# A two-helix minibinder against a Clostridium nitroreductase

The target was a nitroreductase from Clostridium, possibly a single domain of it: MNICAEEYKELKRKTEKKLREYPYYLISLENPGLKGSTRYDEVSTKTNSFNSTVENSVIDADYMKSMVNVINCVLDRLDSCSKRIIETAYFRDDILKEDVQAELMIDKNRYYRLKKKSLEKFMIVFR

The starting design was a 63-residue minibinder: DDDDDDSISESLFIKLYNLQERLYKAIKLYKEKGISSEEFIRIIKELADEILDVADKLEELDD

The predicted pose of the binder on its target:
Amino acid sequence: MNICAEEYKELKRKTEKKLREYPYYLISLENPGLKGSTRYDEVSTKTNSFNSTVENSVIDADYMKSMVNVINCVLDRLDSCSKRIIETAYFRDDILKEDVQAELMIDKNRYYRLKKKSLEKFMIVFR
Amino acid sequence: DDDDDDSISESLFIKLYNLQERLYKAIKLYKEKGISSEEFIRIIKELADEILDVADKLEELDD
């Protein structure tokens, strides 16, 4: 939207962080007993940013529900290619972007263009 | 000849800003408002849907 480059970059960073936290919100809401456990068994280092955000202990069930519902609202408005890109880029860490590009039959430039446009929809909601 | 589109676009930007502020405040301050968890989630979903509707209208006007 009409924001300066520095505000765009910071909003993008905050938005991507929330998207990476989305699987955690889902797991925590379905399994309250797992709320205290860390996600070390995933072996992924990309979830380490999760610890820097969630260690504030301000995440409760209502906040997690609100994030899930907001993210779902945006996901439901994306076309199937864009939704798949967001899911594989942010909700999982075991799928290579080249494999997604091949699956969707799109080149690298189109992949990043769709990803950017999709992310901007999340950014509008999370501004 | 784009004056109508500029005026409509400007009013939509103002509406978008107000909706974004309402969603931000609802999430941040819900505990202070004394509303139920179910009512809170309903409000969040409604605001998110309204934000996206306004954003879609703005994209339709974007050339």

The site was mostly helical, formed by target residues from Asp60 to Arg77 and from Lys117 to Arg127, with the target's N-terminus at one edge. It mixed nonpolar side chains with charged ones, and the binder laid two helices against it.

Every structure and outcome here is a computer prediction, not a laboratory measurement. Each candidate was made from, and compared with, the best design so far, called the reference. Residues belong to the binder unless marked as the target's.

## Nonpolar contacts on both helices

The first candidate combined Leu16 to Phe in helix 1 with Asp53 to Gln and Leu58 to Met in helix 2, and computed binding went down sharply. Leu16 had rested on target Ile124, Asp53 had formed a salt bridge with target Arg77, and Leu58 had no consistent partner. The altered binder could not be placed reliably. Added bulk or lost charge might have been responsible, but the replacements could not be judged separately.

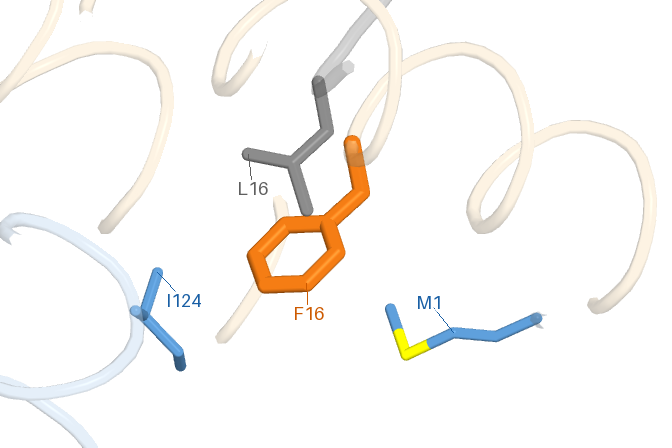
Leu16 to Phe near target Met1 and Ile124, with the old side chain gray, the new one orange and target residues blue. Only one of the repeated predictions is pictured each time, with dashes for its possible hydrogen bonds; the text counts only contacts that most of the models share.

Leu52 to Tyr, in helix 2, was predicted to weaken binding severely. Leucine had nestled among target Cys73, Val74, Arg77 and Val125, whereas tyrosine left the binder's position uncertain. A rigid ring tipped with a hydroxyl probably suited this largely nonpolar patch poorly.

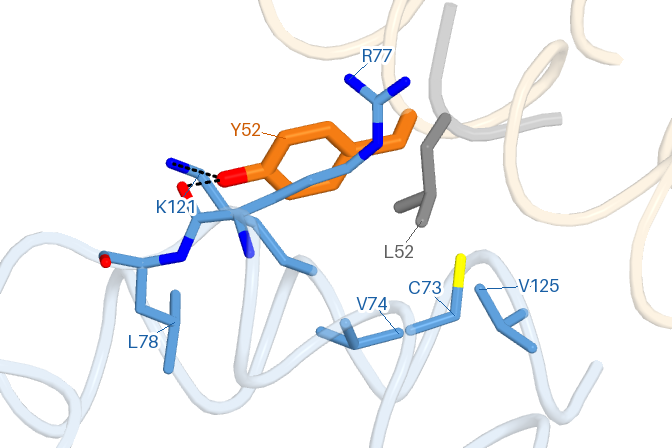
Leu52 to Tyr amid target Cys73, Val74, Arg77, Lys121 and Val125.

With Ile27 to Leu in helix 1, computed binding went down. Isoleucine had leaned on target Tyr63 and Met67, while leucine only grazed them and target Ser66, although Leu23 gained contact with target Val125. The side chains are isomers, so branching near the backbone seemed to matter.

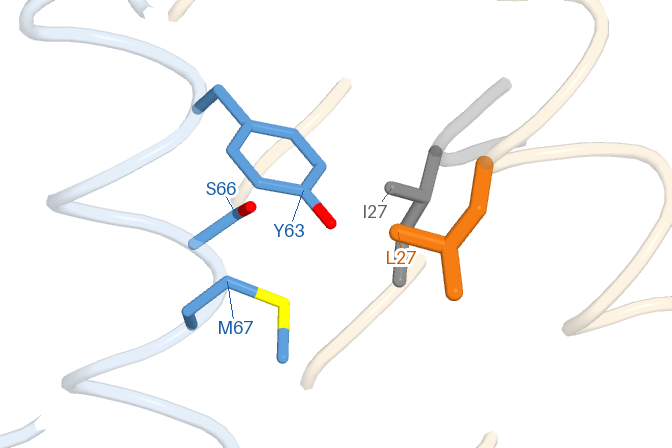
Ile27 to Leu beside target Tyr63, Ser66 and Met67.

## The edges of the interface

Phe13 to Arg, in helix 1, was predicted to strengthen binding greatly, and this candidate became the reference. Phenylalanine had touched target Met1, but arginine had no lasting partner, so no new contact explained the gain. A charged side chain may simply have suited this peripheral position.

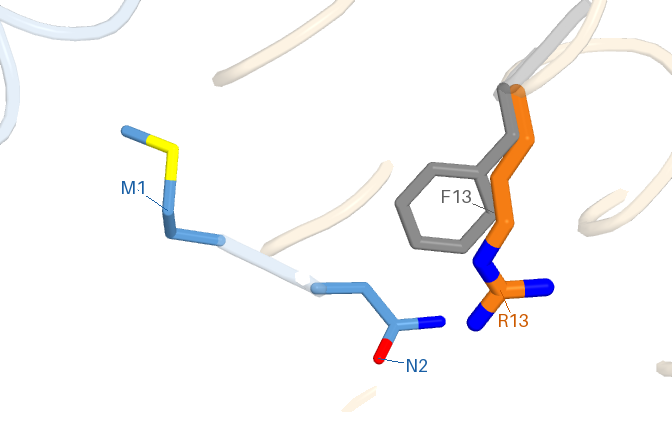
Phe13 to Arg near target Met1 and Asn2.

Ile41 to Leu, in helix 2, was predicted to be very damaging. Isoleucine had reached target Lys65, Ser66 and Asn69. Leucine kept Lys65 and Ser66 but missed Asn69, as Lys45 now did too, suggesting that the change in branching had loosened this stretch of helix.

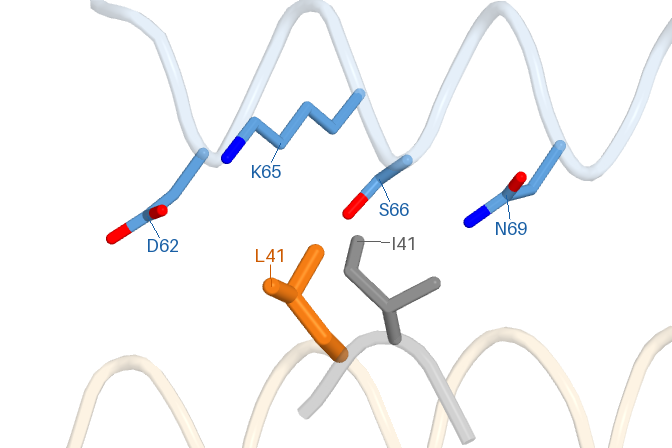
Ile41 to Leu facing target Asp62, Lys65, Ser66 and Asn69.

Computed binding went down steeply with Tyr24 to Lys in helix 1. Tyrosine had made no regular contact, while lysine lay against target Arg127 and hydrogen-bonded to its backbone. Ile44 also gained target Val70, but Ile27, Phe40 and Lys45 lost target Met67, Asp62 and Asn69, respectively. In this setting, the new bond apparently came with a poorer fit elsewhere.

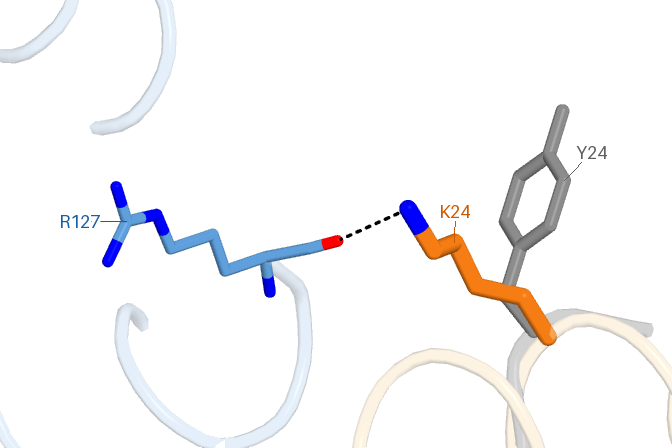
Tyr24 to Lys beside target Arg127.

The replacement Lys31 to Leu, late in helix 1, was predicted to weaken binding. It traded a salt bridge with target Asp60 for contact with target Asp62 and Tyr63. Ile44 and Leu52 gained contacts, but Ile27 left target Tyr63 and Met67, and Ser37 lost its hydrogen bond to target Asp62. The lost polar bonds may have outweighed the gains.

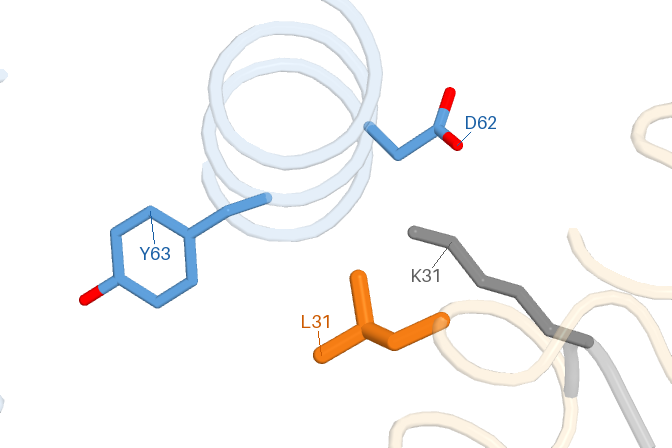
Lys31 to Leu near target Asp62 and Tyr63, with the old binder laid onto the new pose.

## The middle of the interface

The next candidate joined Gln20 to Asn and Leu23 to Val in helix 1 with Ile44 to Met in helix 2, and computed binding went down heavily. The shorter Asn20 still touched target Arg127 but lacked glutamine's hydrogen bond to the backbone of target Ile124. Position 23 still brushed target Val125, while position 44 moved from target Ser66 to Val70. Other contacts also shifted, and no single cause could be assigned.

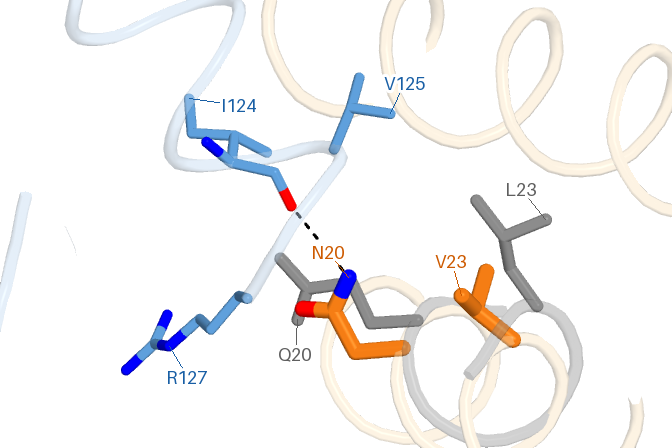
Gln20 to Asn and Leu23 to Val near target Ile124, Val125 and Arg127.

Ala48 to Ile, in helix 2, was predicted to be advantageous and was carried into the reference. Alanine had reached only target Cys73, whereas isoleucine also met target Val70 and Val125, probably filling spare nonpolar space. The fit adjusted around it: Ile27 moved from target Tyr63 and Met67 to Val70, Tyr30 gained target Lys65 and Ser66, and Ser37 lost its bond to target Asp62.

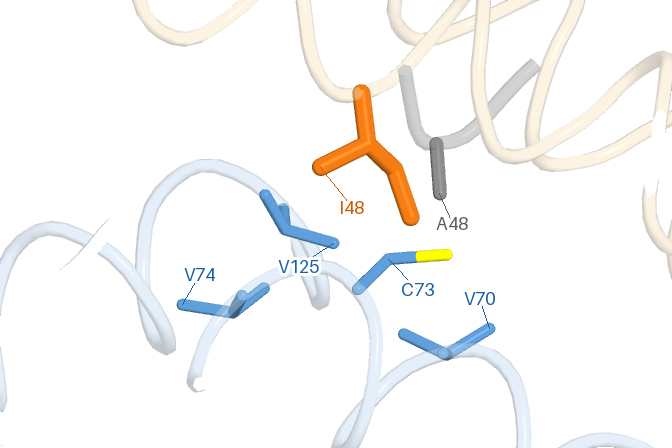
Ala48 to Ile amid target Val70, Cys73, Val74 and Val125.

For Leu52 to Asp in helix 2, the prediction was a large weakening of binding. Leucine had been lying against target Arg77, Lys121 and Val125, and with aspartate no dependable arrangement emerged. Despite the positive charges nearby, this position seemed to need an aliphatic side chain, consistent with the tyrosine result.

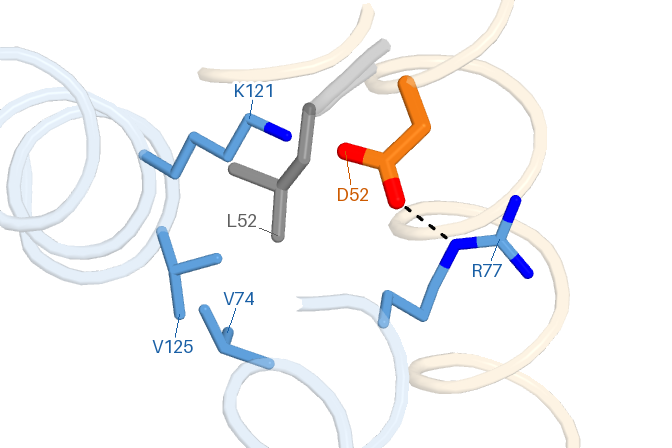
Leu52 to Asp among target Val74, Arg77, Lys121 and Val125.

One helical turn away, Ile48 to Trp was predicted to be highly damaging. Isoleucine's fit against target Val70, Cys73 and Val125 gave way to an unresolved complex. The space apparently held more than alanine but less than tryptophan.

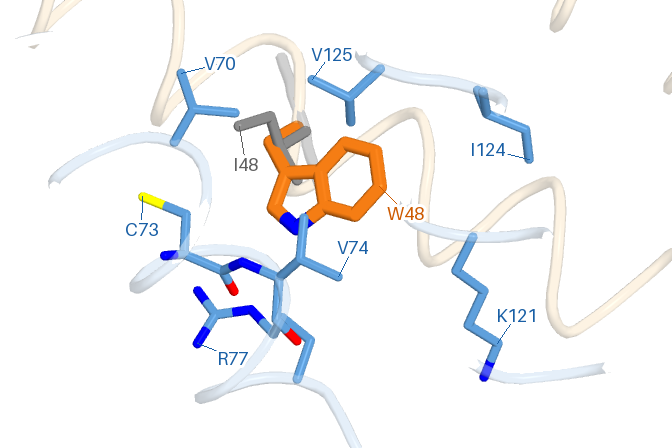
Ile48 to Trp with target Val70, Cys73, Val74, Ile124 and Val125 around it.

Arg13 to Tyr and Gln20 to Leu in helix 1, together with Ile51 to Leu in helix 2, sent computed binding far down. Arg13's faint contact with target Asn2 disappeared, as did Ile51's with target Ile124 and Val125, and Leu52 lost target Val125. Leu20 touched target Arg127, but its side chain could not hydrogen-bond to target Ile124. Both candidates altering Gln20 thus lost that bond, though neither tested it alone.

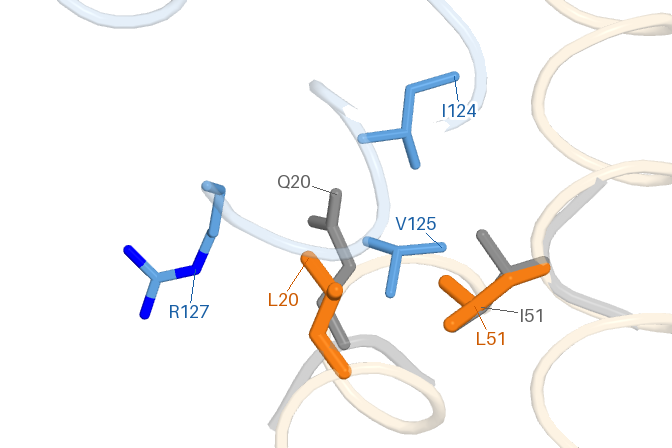
Gln20 to Leu and Ile51 to Leu near target Ile124, Val125 and Arg127.

## Around target Arg77 and Ile124

Asp49 to Ser, in helix 2, was predicted to be tolerated, with no real gain, so the reference stayed. A hydrogen bond replaced the salt bridge to target Arg77, and a backbone hydrogen bond to that residue persisted. The negative charge appeared dispensable.

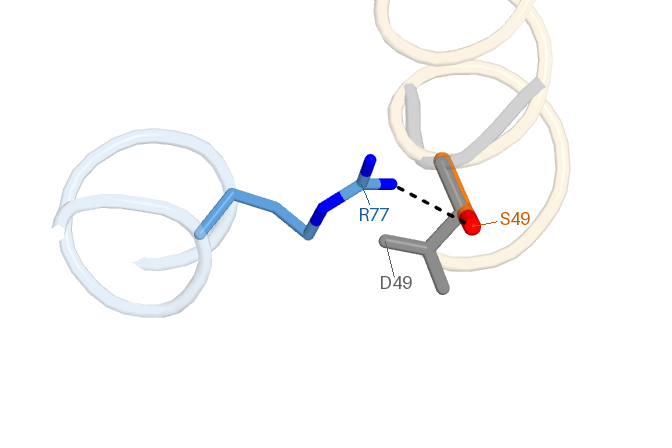
Asp49 to Ser beside target Arg77.

Computed binding went down with Leu16 to Ser in helix 1. Leucine's light contact with target Ile124 vanished, and Ile27 lost target Val70. Serine offers less nonpolar surface and favors helices less, and either property could have contributed.

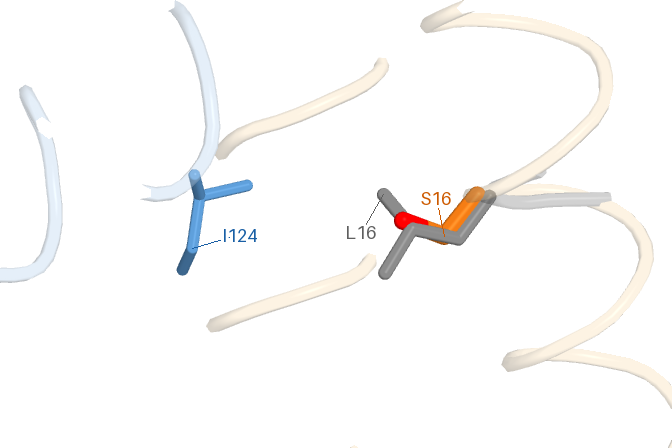
Leu16 to Ser near target Ile124.

Asp49 to Asn, in helix 2, left computed binding essentially unchanged and was not kept. Like serine, asparagine swapped the salt bridge with target Arg77 for a hydrogen bond and preserved the backbone bond. A small polar side chain seemed sufficient.

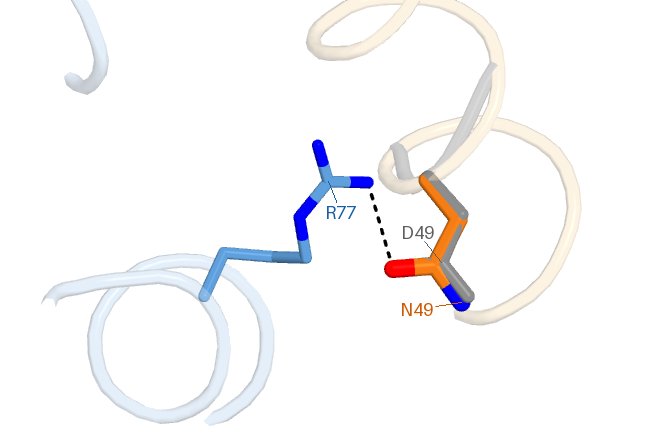
Asp49 to Asn beside target Arg77.

## Along the length of the helices

Three replacements in helix 2, Ile44 to Phe, Lys45 to Gly and Glu59 to Met, were together predicted to weaken binding drastically. Ile44 had covered target Asn69, Val70 and Cys73, Lys45 had skimmed target Cys73, and Glu59 had paired with target Lys117. The candidate found no convincing placement. Crowding, a helix-destabilizing glycine and the missing salt bridge were all plausible causes.

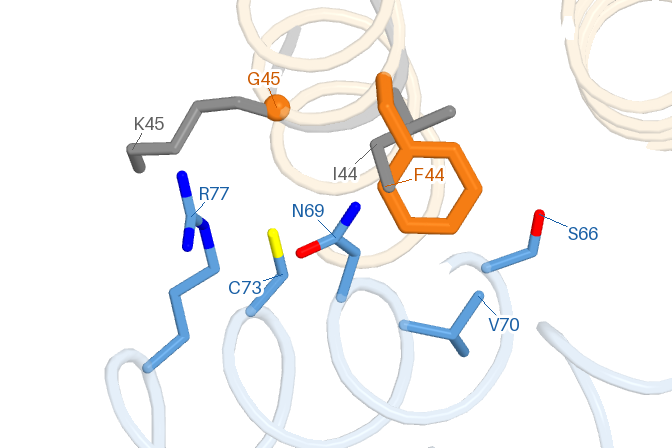
Ile44 to Phe and Lys45 to Gly facing target Ser66, Asn69, Val70 and Cys73.

When Asp5 to Ile, Tyr24 to Lys and Tyr30 to Phe were combined in helix 1, computed binding went up, and all three entered the reference. Position 5 stayed clear of the target, Phe30 kept tyrosine's contacts with target Asp62, Lys65 and Ser66, and Ile27 lost target Val70. Lys24 again bonded to the backbone of target Arg127. Because it had been predicted to be very damaging alone in an earlier reference, either its effect depended on context or its companions offset it.

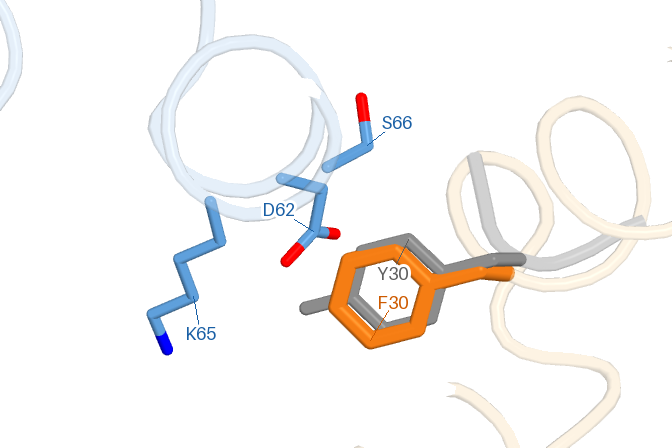
Tyr30 to Phe against target Asp62, Lys65 and Ser66.

Lys31 to Leu was tried again in helix 1, where it was now predicted to be tolerated, without enough benefit to be adopted. Both side chains lay against target Asp62 and Tyr63. Lysine no longer bridged to target Asp60 in this reference, which may explain why replacing it had become neutral.

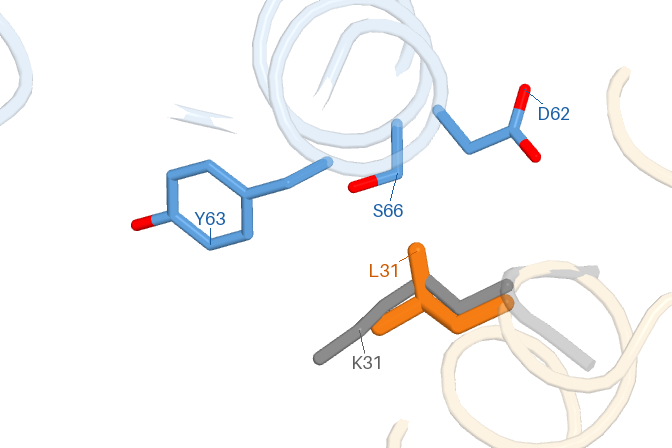
Lys31 to Leu near target Asp62, Tyr63 and Ser66.

Ser9 to Ile, early in helix 1, made no appreciable difference to computed binding and was not retained. Neither side chain engaged the target, so the added nonpolar surface presumably had nothing to cover.

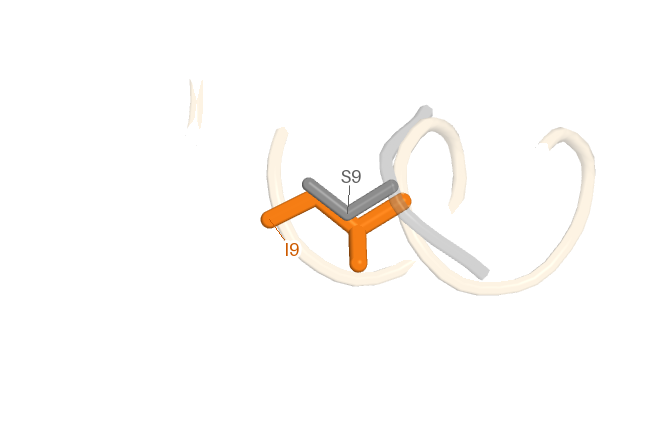
Ser9 to Ile, with no target residue close enough to be drawn.

## What this target wants

The best design carried Asp5 to Ile, Phe13 to Arg, Tyr24 to Lys, Tyr30 to Phe and Ala48 to Ile. Its interface was modelled with confidence, and its computed binding was far above that of the start.

Its sequence was: DDDDIDSISESLRIKLYNLQERLKKAIKLFKEKGISSEEFIRIIKELIDEILDVADKLEELDD

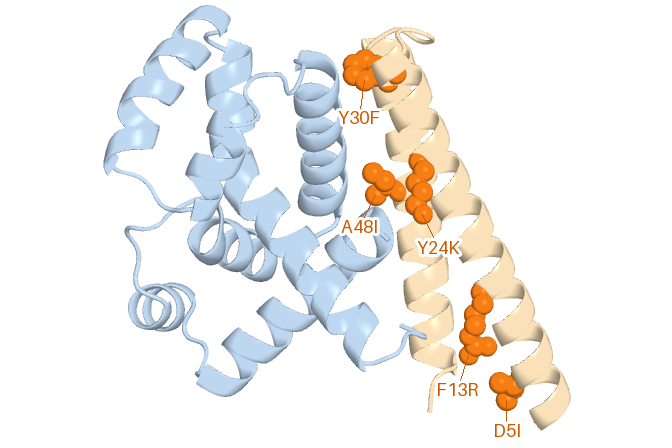
The whole final complex, with the target pale blue, the binder pale orange and side chains that differ from the start as orange spheres.

The predictions favored a center of medium-sized aliphatic side chains, with Ile44, Ile48 and Leu52 covering target Val70, Cys73 and Val125. Leu23 and Ala55 extended that cover over target Val125 and Ile124, while Phe30, Phe40 and Ile41 met the target from Asp62 to Asn69. Isoleucine was preferred to leucine at 27 and 41, leucine to serine at 16, and arginine to phenylalanine at 13.

Polar contacts framed this center. Gln20 and Lys24 bonded to the backbone of target Ile124 and Arg127, and Lys33 paired with target Asp62. Asp53, Asp56 and Glu59 met target Arg77, Lys121 and Lys117, respectively, although none was tested alone. Position 49 accepted aspartate, serine or asparagine.

The predictions argued against large aromatic rings at 48 or 52, a negative charge at 52 and, less certainly, losing the Gln20 hydrogen bond. They also favored judging each replacement in its current setting, since a new contact did not always raise computed binding.